Editing a nanobody against a phage tail assembly protein

The target is a phage tail assembly protein from Moraxellaceae, possibly just one domain of it: MSKDNQTQELPAATVQNPDLETVTLDTPIVRGDTVISQITIRKPKAGSLRGLSLTDVLKLEFDAIAKLVPRVASPVLVEHDLADMDLADFTKVATAVVGFFASPAERAKAKANLESQSA

The starting binder is a nanobody (VHH): QVQLVESGGGSVQPGGSLRLSCVVSGYTPNIFYMGWFRQVPGKGLEWVSGILLPGGFTYYADSVKGRFTISQDNAKNTVYLQMNSLKPEDTAMYYCAARTSFSFSSGAFDYWGKGTQVTVSS

Predicted structure:
């Protein structure tokens, strides 16, 4: 097959891991000699919600978010890290984790809009 | 002073549709999340739907998924709940509520409307 309409390279900005969302903290978490300035949130699975109400998560109940995030974050976080987090950073983290419960279409649209605003 | 004012309630037959509006007026700090709740006499508040205003992500309780649609019009400071295929069990007082980026207190929304009645007669 000598003709291939796939000669163009895919735009780098459109190829992302849809199961990961990375959040940069404005106020890093300092834990001894360790400084955490970036948190990667992975898409929650059914087991991630064990003991939690999906309704509480979707309405952004603090206790639900503070329990959920440690189950899906890298590097490892504990509830106290969320409780002591700068409010603006907590909002970014909560938005990242709850965004995974949006439809795939909404997520794709939101990521496309964010990339079209490139610096 | 922030005020939330619901409208659009009323009586409809089963299978009918209503569109609720929630107009936000007054000083409006950084509202992060808007939600719709409903209450049947003798029961607690039930979360129905929510919209995460940064990003516009929408969420629904299982009991209304596929029938209700939440949306926003930022130019009018208004959040809507389109309710289709209404059932008698959707009969309730409907409230809109808001959370600001400054209010992540457990279980609390900062501002509540007075409610609008929806009645679905079988």
């Amino acid at each position: 097959m000598s003709k291939d309409n796939q000669t163009q390279e895919l735009p780098a900005a459109t190829v992302q891991n849809p199961d990961l969302e990375t959040v940069t903290l404005d106020t890093p978490i300092v834990r001894g000699d360790t400084v955490i300035s970036q948190i990667t949130i992975r898409k929650p699975k059914a087991g991630s919600l064990r003991g939690l109400s999906l309704t509480d998560v979707l309405k952004l109940e603090f206790d639900a978010i503070a329990k959920l995030v440690p189950r899906v974050a890298s590097p490892v976080l504990v509830e106290h890290d969320l409780a002591d987090m700068d409010l603006a950073d907590f909002t970014k983290v909560a938005t990242a984790v709850v965004g995974f419960f949006a439809s795939p279409a909404e997520r794709a649209k939101a990521k496309a809009n964010l990339e079209s605003q490139s610096a | 002073q922030v005020q939330l004012v619901e409208s659009g309630g009323g009586s409809v037959q089963p299978g009918g549709s209503l569109r609720l509006s929630c107009v936000v007026s007054g000083y409006t700090p950084n509202i992060f999340y808007m939600g719709w709740f409903r209450q049947v006499p003798g029961k607690g508040l039930e979360w129905v739907s929510g919209i995460l205003l940064p990003g516009g992500f929408t969420y629904y309780a299982d009991s209304v998924k596929g029938r209700f649609t939440i949306s926003q019009d930022n130019a009018k400071n208004t959040v809507y709940l389109q309710m289709n295929s209404l059932k008698p069990e959707d009969t309730a007082m409907y409230y809109c509520a808001a959370r600001t980026s400054f209010s992540f207190s457990s279980g609390a929304f900062d501002y509540w409307g007075k409610g609008t009645q929806v009645t679905v007669s079988s």

The site is mostly helical. The target offers hydrophobic side chains such as L58, L60, F62, L87, F90, V98 and F101, the small residues G99 and A102, and polar or charged groups at K59, E61, T91, E106 and R107. Numbering runs sequentially along each chain, without an antibody scheme.

All structures and binding effects here are predictions, not measurements. Each variant edits the current lead, meaning the best binder so far. At first that is the starting design, which cannot be placed on the target with confidence.

What does Y33N/F104G/S106D/F109P do to the starting design? It gives a poorer predicted binder. The edits remove aromatic rings from the binder's CDR1 and CDR3 loops, but neither design has a reliable pose, so contacts cannot explain the decline.

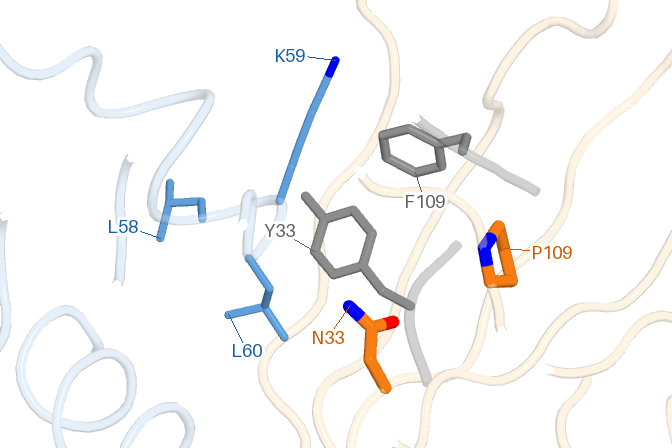
Y33N and F109P beside target L58, K59 and L60, with old side chains in gray, new ones in orange and target residues in blue. In every panel, a dashed line is a polar contact in that particular model; the description keeps to bonds found in a majority of the models.

How does P54L/R99S/S105L/S106D fare? This too is a poorer predicted binder. CDR2 loses a proline and CDR3 becomes more negative, while the placement stays uncertain. S106D is shared with the previous variant, but other edits accompany it both times.

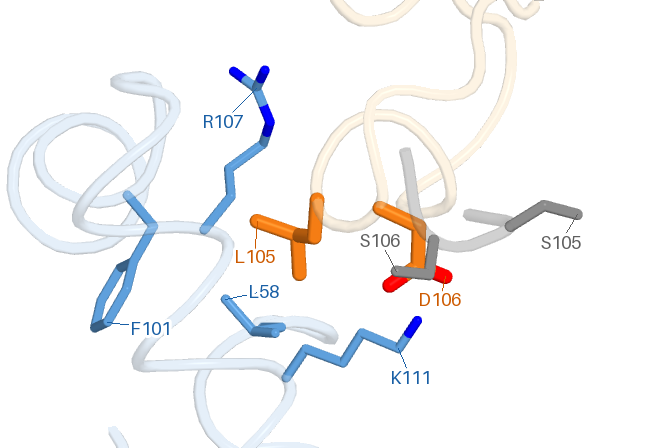
S105L and S106D near target L58, F101, R107 and K111, with the old binder laid onto the new pose.

What comes of L52F/F57L? The result is a poorer predicted binder, and the starting design remains the current lead. A leucine and a phenylalanine trade places in CDR2, with no dependable interface to interpret before or after.

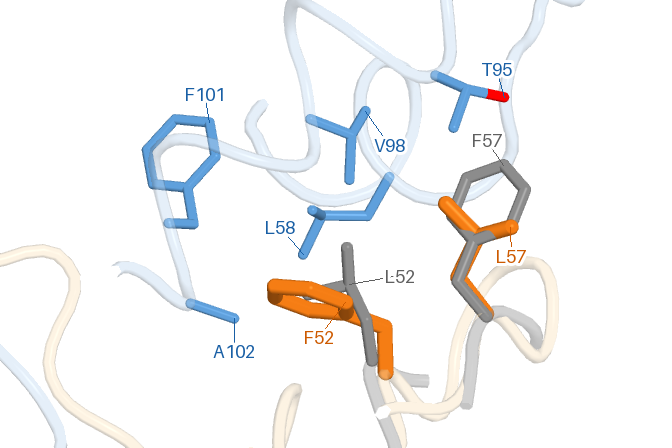
F57L and L52F near target L58, T95, V98, F101 and A102, with the old binder laid onto the new pose.

What happens with S105R/A108G? The variant is a far better predicted binder and becomes the current lead. It now settles into a definite pose, although binder R105 has no consistent partner and G108 only grazes target E61. Those contacts do not explain so large a gain. Glycine may let CDR3 adopt a more suitable shape, or the added positive charge may help, but the edits are not tested apart.

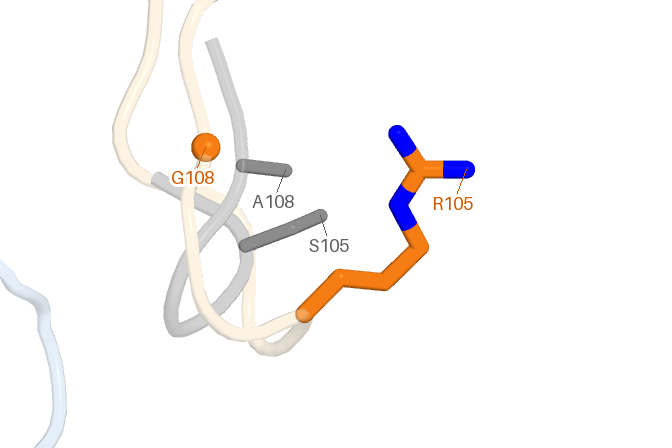
A108G and S105R, with no target residue close enough to be drawn.

How does F32I/Y59N/F104K/G107N compare? It is a much poorer predicted binder and can no longer be placed reliably. In the current lead, binder Y59 lies against target L58, V98, F101 and A102 and hydrogen-bonds to the V98 backbone. Binder F32 meets target L60 and T91, binder F104 meets target F62 and A83, and binder G107 brushes target E61. A short asparagine at 59 and a charged lysine at 104 probably suit their hydrophobic surroundings badly.

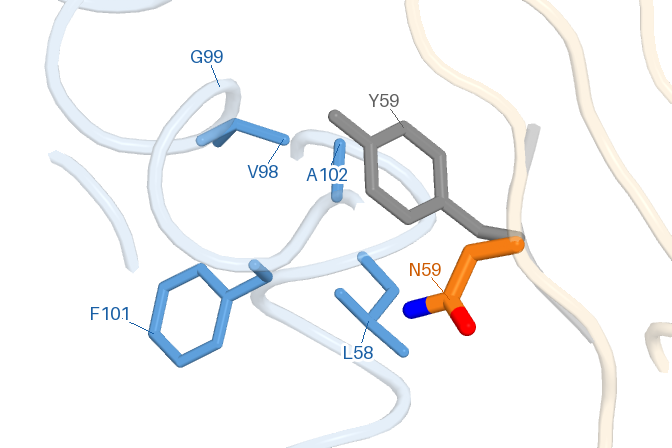
Y59N near target L58, V98, G99, F101 and A102, with the variant laid onto the earlier design's pose.

What is the effect of F57G/T58I? A far poorer predicted binder results, with an uncertain pose. Before the edits, binder F57 rests across target G99, A102, E106, R107 and A110, where small side chains leave room for a ring. Binder T58 hydrogen-bonds to target E106 through both backbone and side chain. Glycine removes the ring and isoleucine the hydroxyl, which together plausibly undo the hold of CDR2.

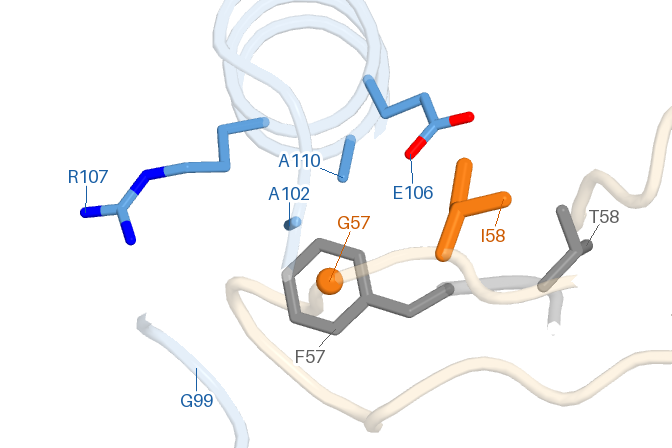
F57G and T58I with target G99, A102, E106, R107 and A110.

And L52R/F57V/T58I/F102S? It is also a much poorer predicted binder, without a trustworthy placement. Besides losing the same ring and hydroxyl, it puts a long, charged arginine where binder L52 meets target T95. A small serine also replaces binder F102, which covers target L60, F62, L87, F90 and T91. Any of these could contribute.

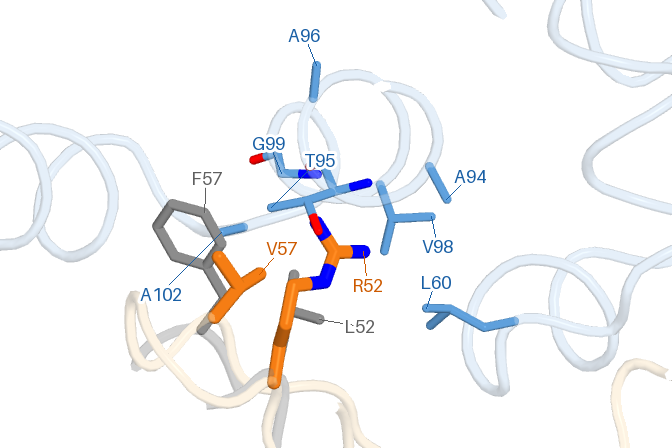
F57V and L52R near target L60, T95, V98, G99 and A102, with the variant laid onto the earlier design's pose.

Where does F32L/F102Y leave the design? It is a better predicted binder, and both edits carry forward. Binder L32 keeps the contacts with target L60 and T91, so leucine seems sufficient there. Binder Y102 gives up the broad hydrophobic contact of phenylalanine and only skims target L87. Elsewhere, binder Y33 gains packing against target L58, and binder T58 against target E106. The benefit may come from this reseating, since the edited positions alone do not account for it.

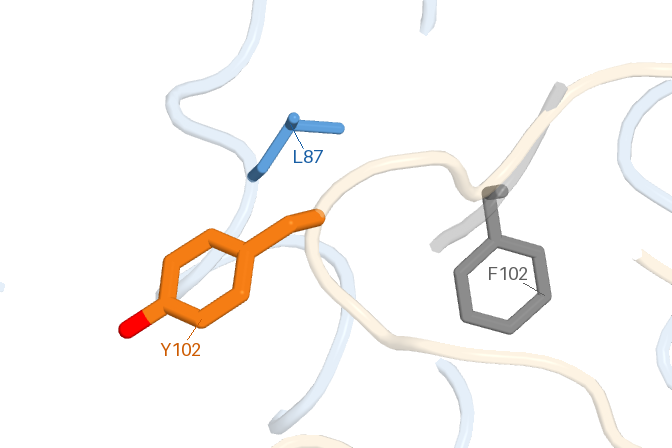
F102Y beside target L87, with the old binder laid onto the new pose.

What does Y33G/L52F bring? It makes a far poorer predicted binder whose position is unresolved. Binder Y33 lies along target L58, K59 and L60 and hydrogen-bonds to the L58 backbone, work that glycine has no side chain to do. Phenylalanine may also be too bulky where binder L52 touches target T95.

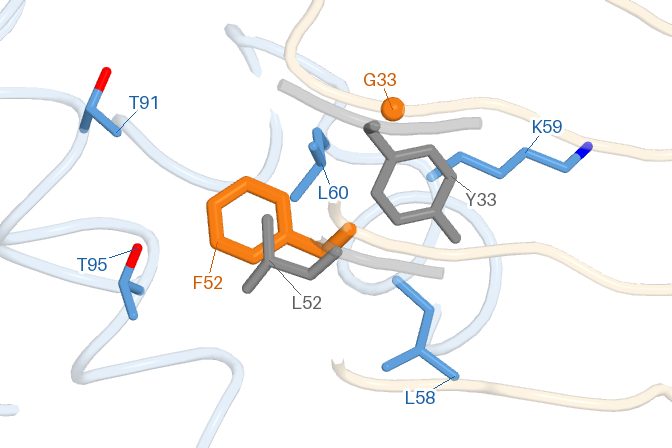
L52F and Y33G with target L58, K59, L60, T91 and T95.

How does G55L/R99K/S101E/F104L turn out? This is a better predicted binder and takes over as the current lead. Binder L104 keeps target L60 and F90 and exchanges F62 for T91, preserving a hydrophobic match. Binder K99 retains the packing with target L60 and the salt bridge to E61, but loses arginine's hydrogen bond to the target K59 backbone. Binder L55 lightly touches target T95 as well as A110, while binder E101 only brushes target L87 and T91, where serine sat against T91.

The gain may lie partly in residues inherited from an earlier variant. Binder R105 now hydrogen-bonds to the backbone of target A83 and M85, a natural role for arginine's hydrogen-bond donors, and the backbone of binder G108 bonds to target E61.

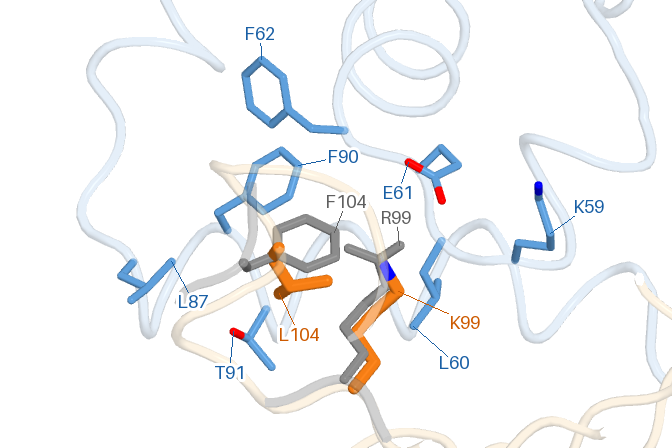
F104L and R99K with target K59, L60, E61, F62, L87, F90 and T91.

What about L32E/F57L? It is a much poorer predicted binder. Binder E32 makes only glancing contact with target T91, where leucine sat snugly. Binder L57 still meets target A102, E106 and R107 but misses G99 and A110. Charge at a packing position and reduced coverage at 57 are likely costs. New contacts, from binder K99 to the target L60 backbone and from binder R105 to target A83, do not compensate.

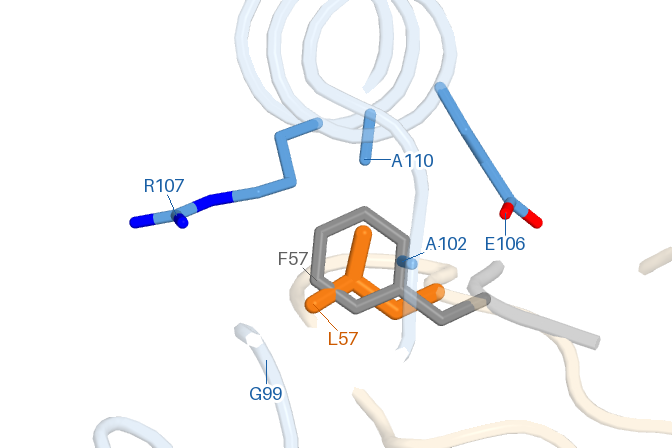
F57L with target G99, A102, E106, R107 and A110.

What follows from F57I/R105H/G108R? The design becomes a far poorer predicted binder and loses its defined pose. The ring at binder position 57 is gone again, and histidine is probably too short to reproduce arginine's bonds to the backbone of target A83 and M85. Arginine at 108 might look like a partner for target E61, but the existing bond comes from the binder's backbone, which a large side chain could displace.

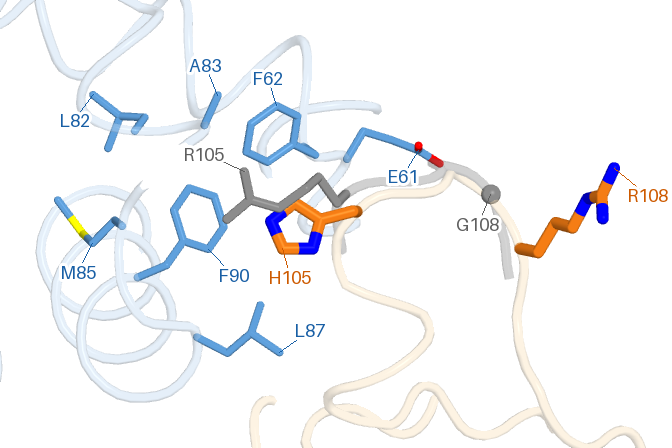
R105H and G108R with target E61, F62, L82, A83, M85, L87 and F90.

How does Y102Q/F109Y compare with the current lead? It is about as good a predicted binder, and the edits are not kept. Binder Q102 grazes target L87 just as tyrosine does. Binder Y109 turns a faint contact into a hydrogen bond to the target K59 backbone, and binder E101 gains one to target T91. However, binder F37 leaves target K59, and binder K99 and G108 lose their salt bridge and hydrogen bond to target E61. The gains and losses appear to cancel.

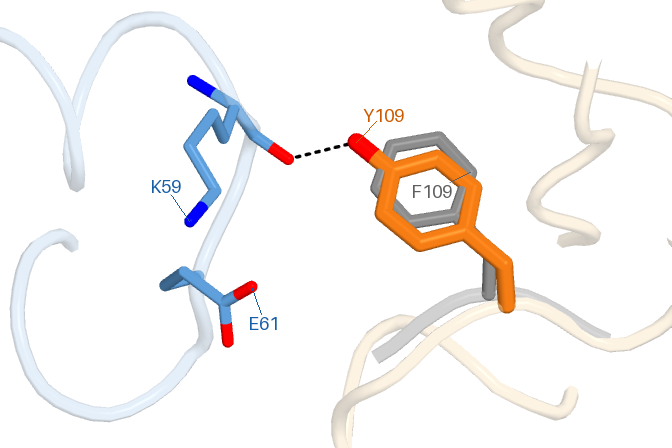
F109Y with target K59 and E61.

What does P29S/P54K/Y102E do? It yields a better predicted binder, which becomes the current lead. Binder positions 29 and 54 have no lasting target contact before or after, and binder E102 still only skims target L87. Some contacts even disappear: binder Y33 packing with target L58, binder Y59 packing with target V98, and the salt bridge from binder K99 to target E61. The contacts leave this gain unexplained, though replacing the prolines might relax the loops.

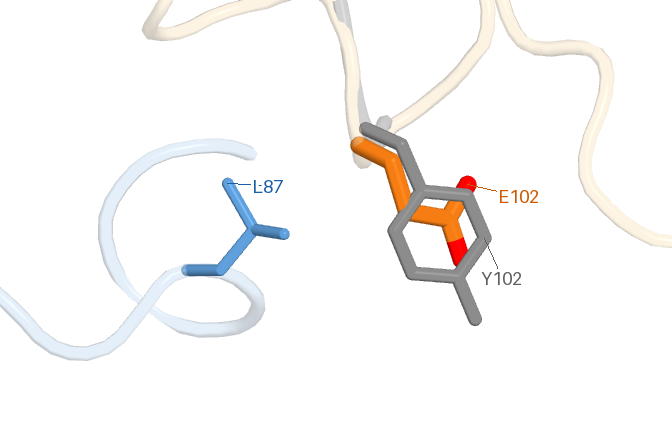
Y102E beside target L87.

How does Y59F/L104T/G107D/F109D fare? It is a poorer predicted binder. Binder F59 keeps its hydrophobic neighbors and adds packing with target V98, but lacks the hydroxyl that bonds to that residue's backbone. The smaller, more polar T104 retains target F90 while losing L60 and T91. Binder D107 shifts a faint contact from target E61 to L87, and binder D109 has no regular partner. Binder R105 gains contact with target L87, but binder Y33 loses its bond to target L58. Lost hydrogen bonds and thinner packing plausibly share the blame.

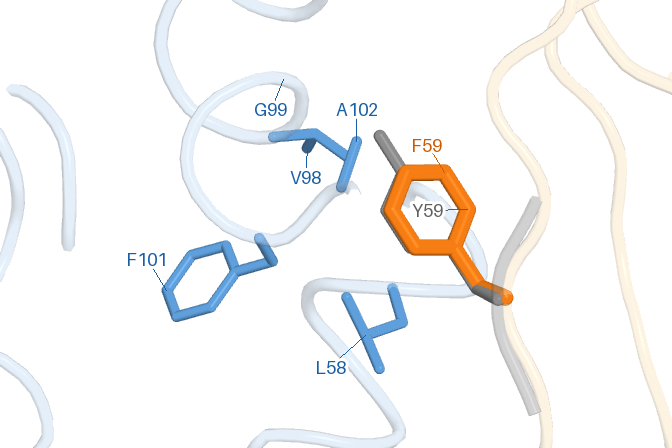
Y59F with target L58, V98, G99, F101 and A102.

What happens with F57L/F109L? A much poorer predicted binder emerges. Binder L57 loses target G99 and E106, and neighboring binder T58 loses its hydrogen bonds to E106, suggesting that the ring helps position this stretch of CDR2. Binder L109 gives up slight contact with target K59 and E61, and the bond from binder Y33 to target L58 also goes. Added packing of binder L52 against target L60 and V98, and of binder Y59 against V98, does not make up the difference.

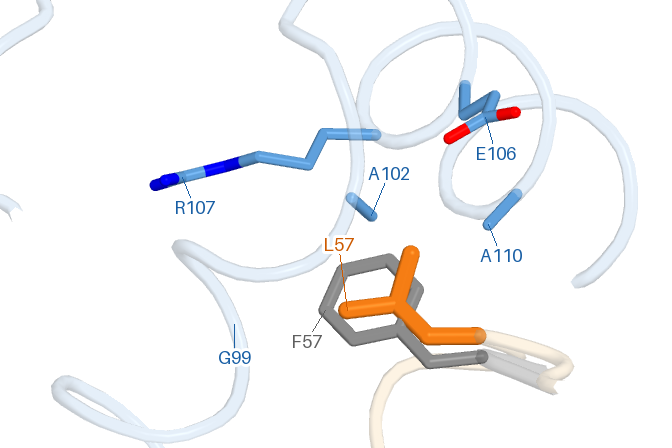
F57L among target G99, A102, E106, R107 and A110.

What comes of L32S/L55I/G56N/K99W? It is a far poorer predicted binder, with no reliable pose. Serine likely cannot fill the place of binder L32 against target L60 and T91, and tryptophan may crowd the spot where binder K99 meets target L60. Binder L55 and G56 have only marginal contacts, though losing the glycine could alter the CDR2 turn.

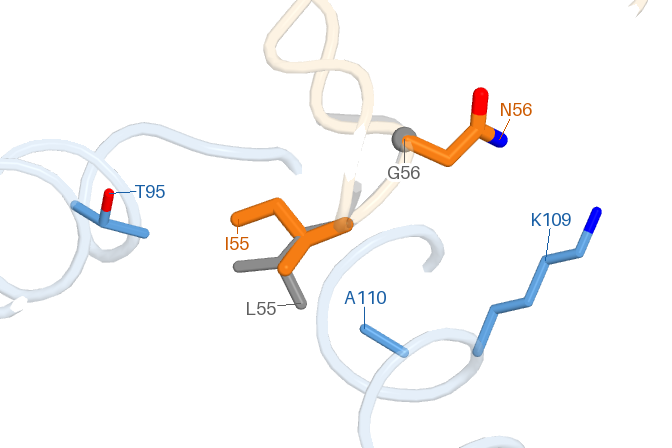
L55I and G56N near target T95, K109 and A110, with the variant laid onto the earlier design's pose.

Which design is best overall? It is the one carrying P29S/F32L/P54K/G55L/R99K/S101E/F102E/F104L/S105R/A108G, a far better predicted binder than the start, with a confidently modelled interface: QVQLVESGGGSVQPGGSLRLSCVVSGYTSNILYMGWFRQVPGKGLEWVSGILLKLGFTYYADSVKGRFTISQDNAKNTVYLQMNSLKPEDTAMYYCAAKTEESLRSGGFDYWGKGTQVTVSS

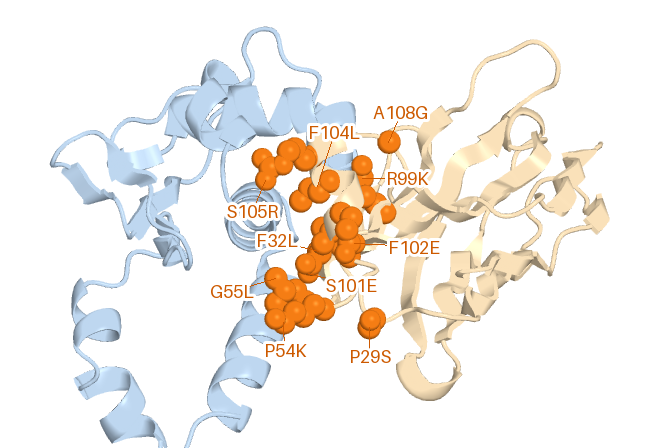
The whole final complex, with the target pale blue, the binder pale orange and side chains that differ from the start as orange spheres.

So what does this target want from a binder? The predictions favor hydrophobic packing supported by hydrogen bonds, many to the target's backbone. Since edits always come in groups, preferences at single positions are inferences. The most consistent is phenylalanine at binder 57, spanning the target surface from G99 to A110, as every variant replacing it is a poorer predicted binder. Beside it, binder T58 supplies a hydroxyl for target E106. Tyrosines at binder 33 and 59 combine ring packing with bonds to the backbone of target L58 and V98, respectively. The binder's framework residues F37 and W47, never edited, meet the target around K59.

Around target L60 and T91, the predictions favor a hydrophobic side chain such as leucine at binder 32 and 104, with lysine or arginine at 99, while binder E101 adds packing against T91. They also favor arginine at binder 105, reaching target F62 and the backbone of L82, A83 and M85, and glycine at binder 108, whose backbone bonds to target E61. Binder 102 accepts varied side chains, and a salt bridge to target E61 seems dispensable. The predictions argue against stripping the rings from binder 33, 57 or 59, making 32 or 104 polar or charged, and adding bulk at 52, 99 or 108.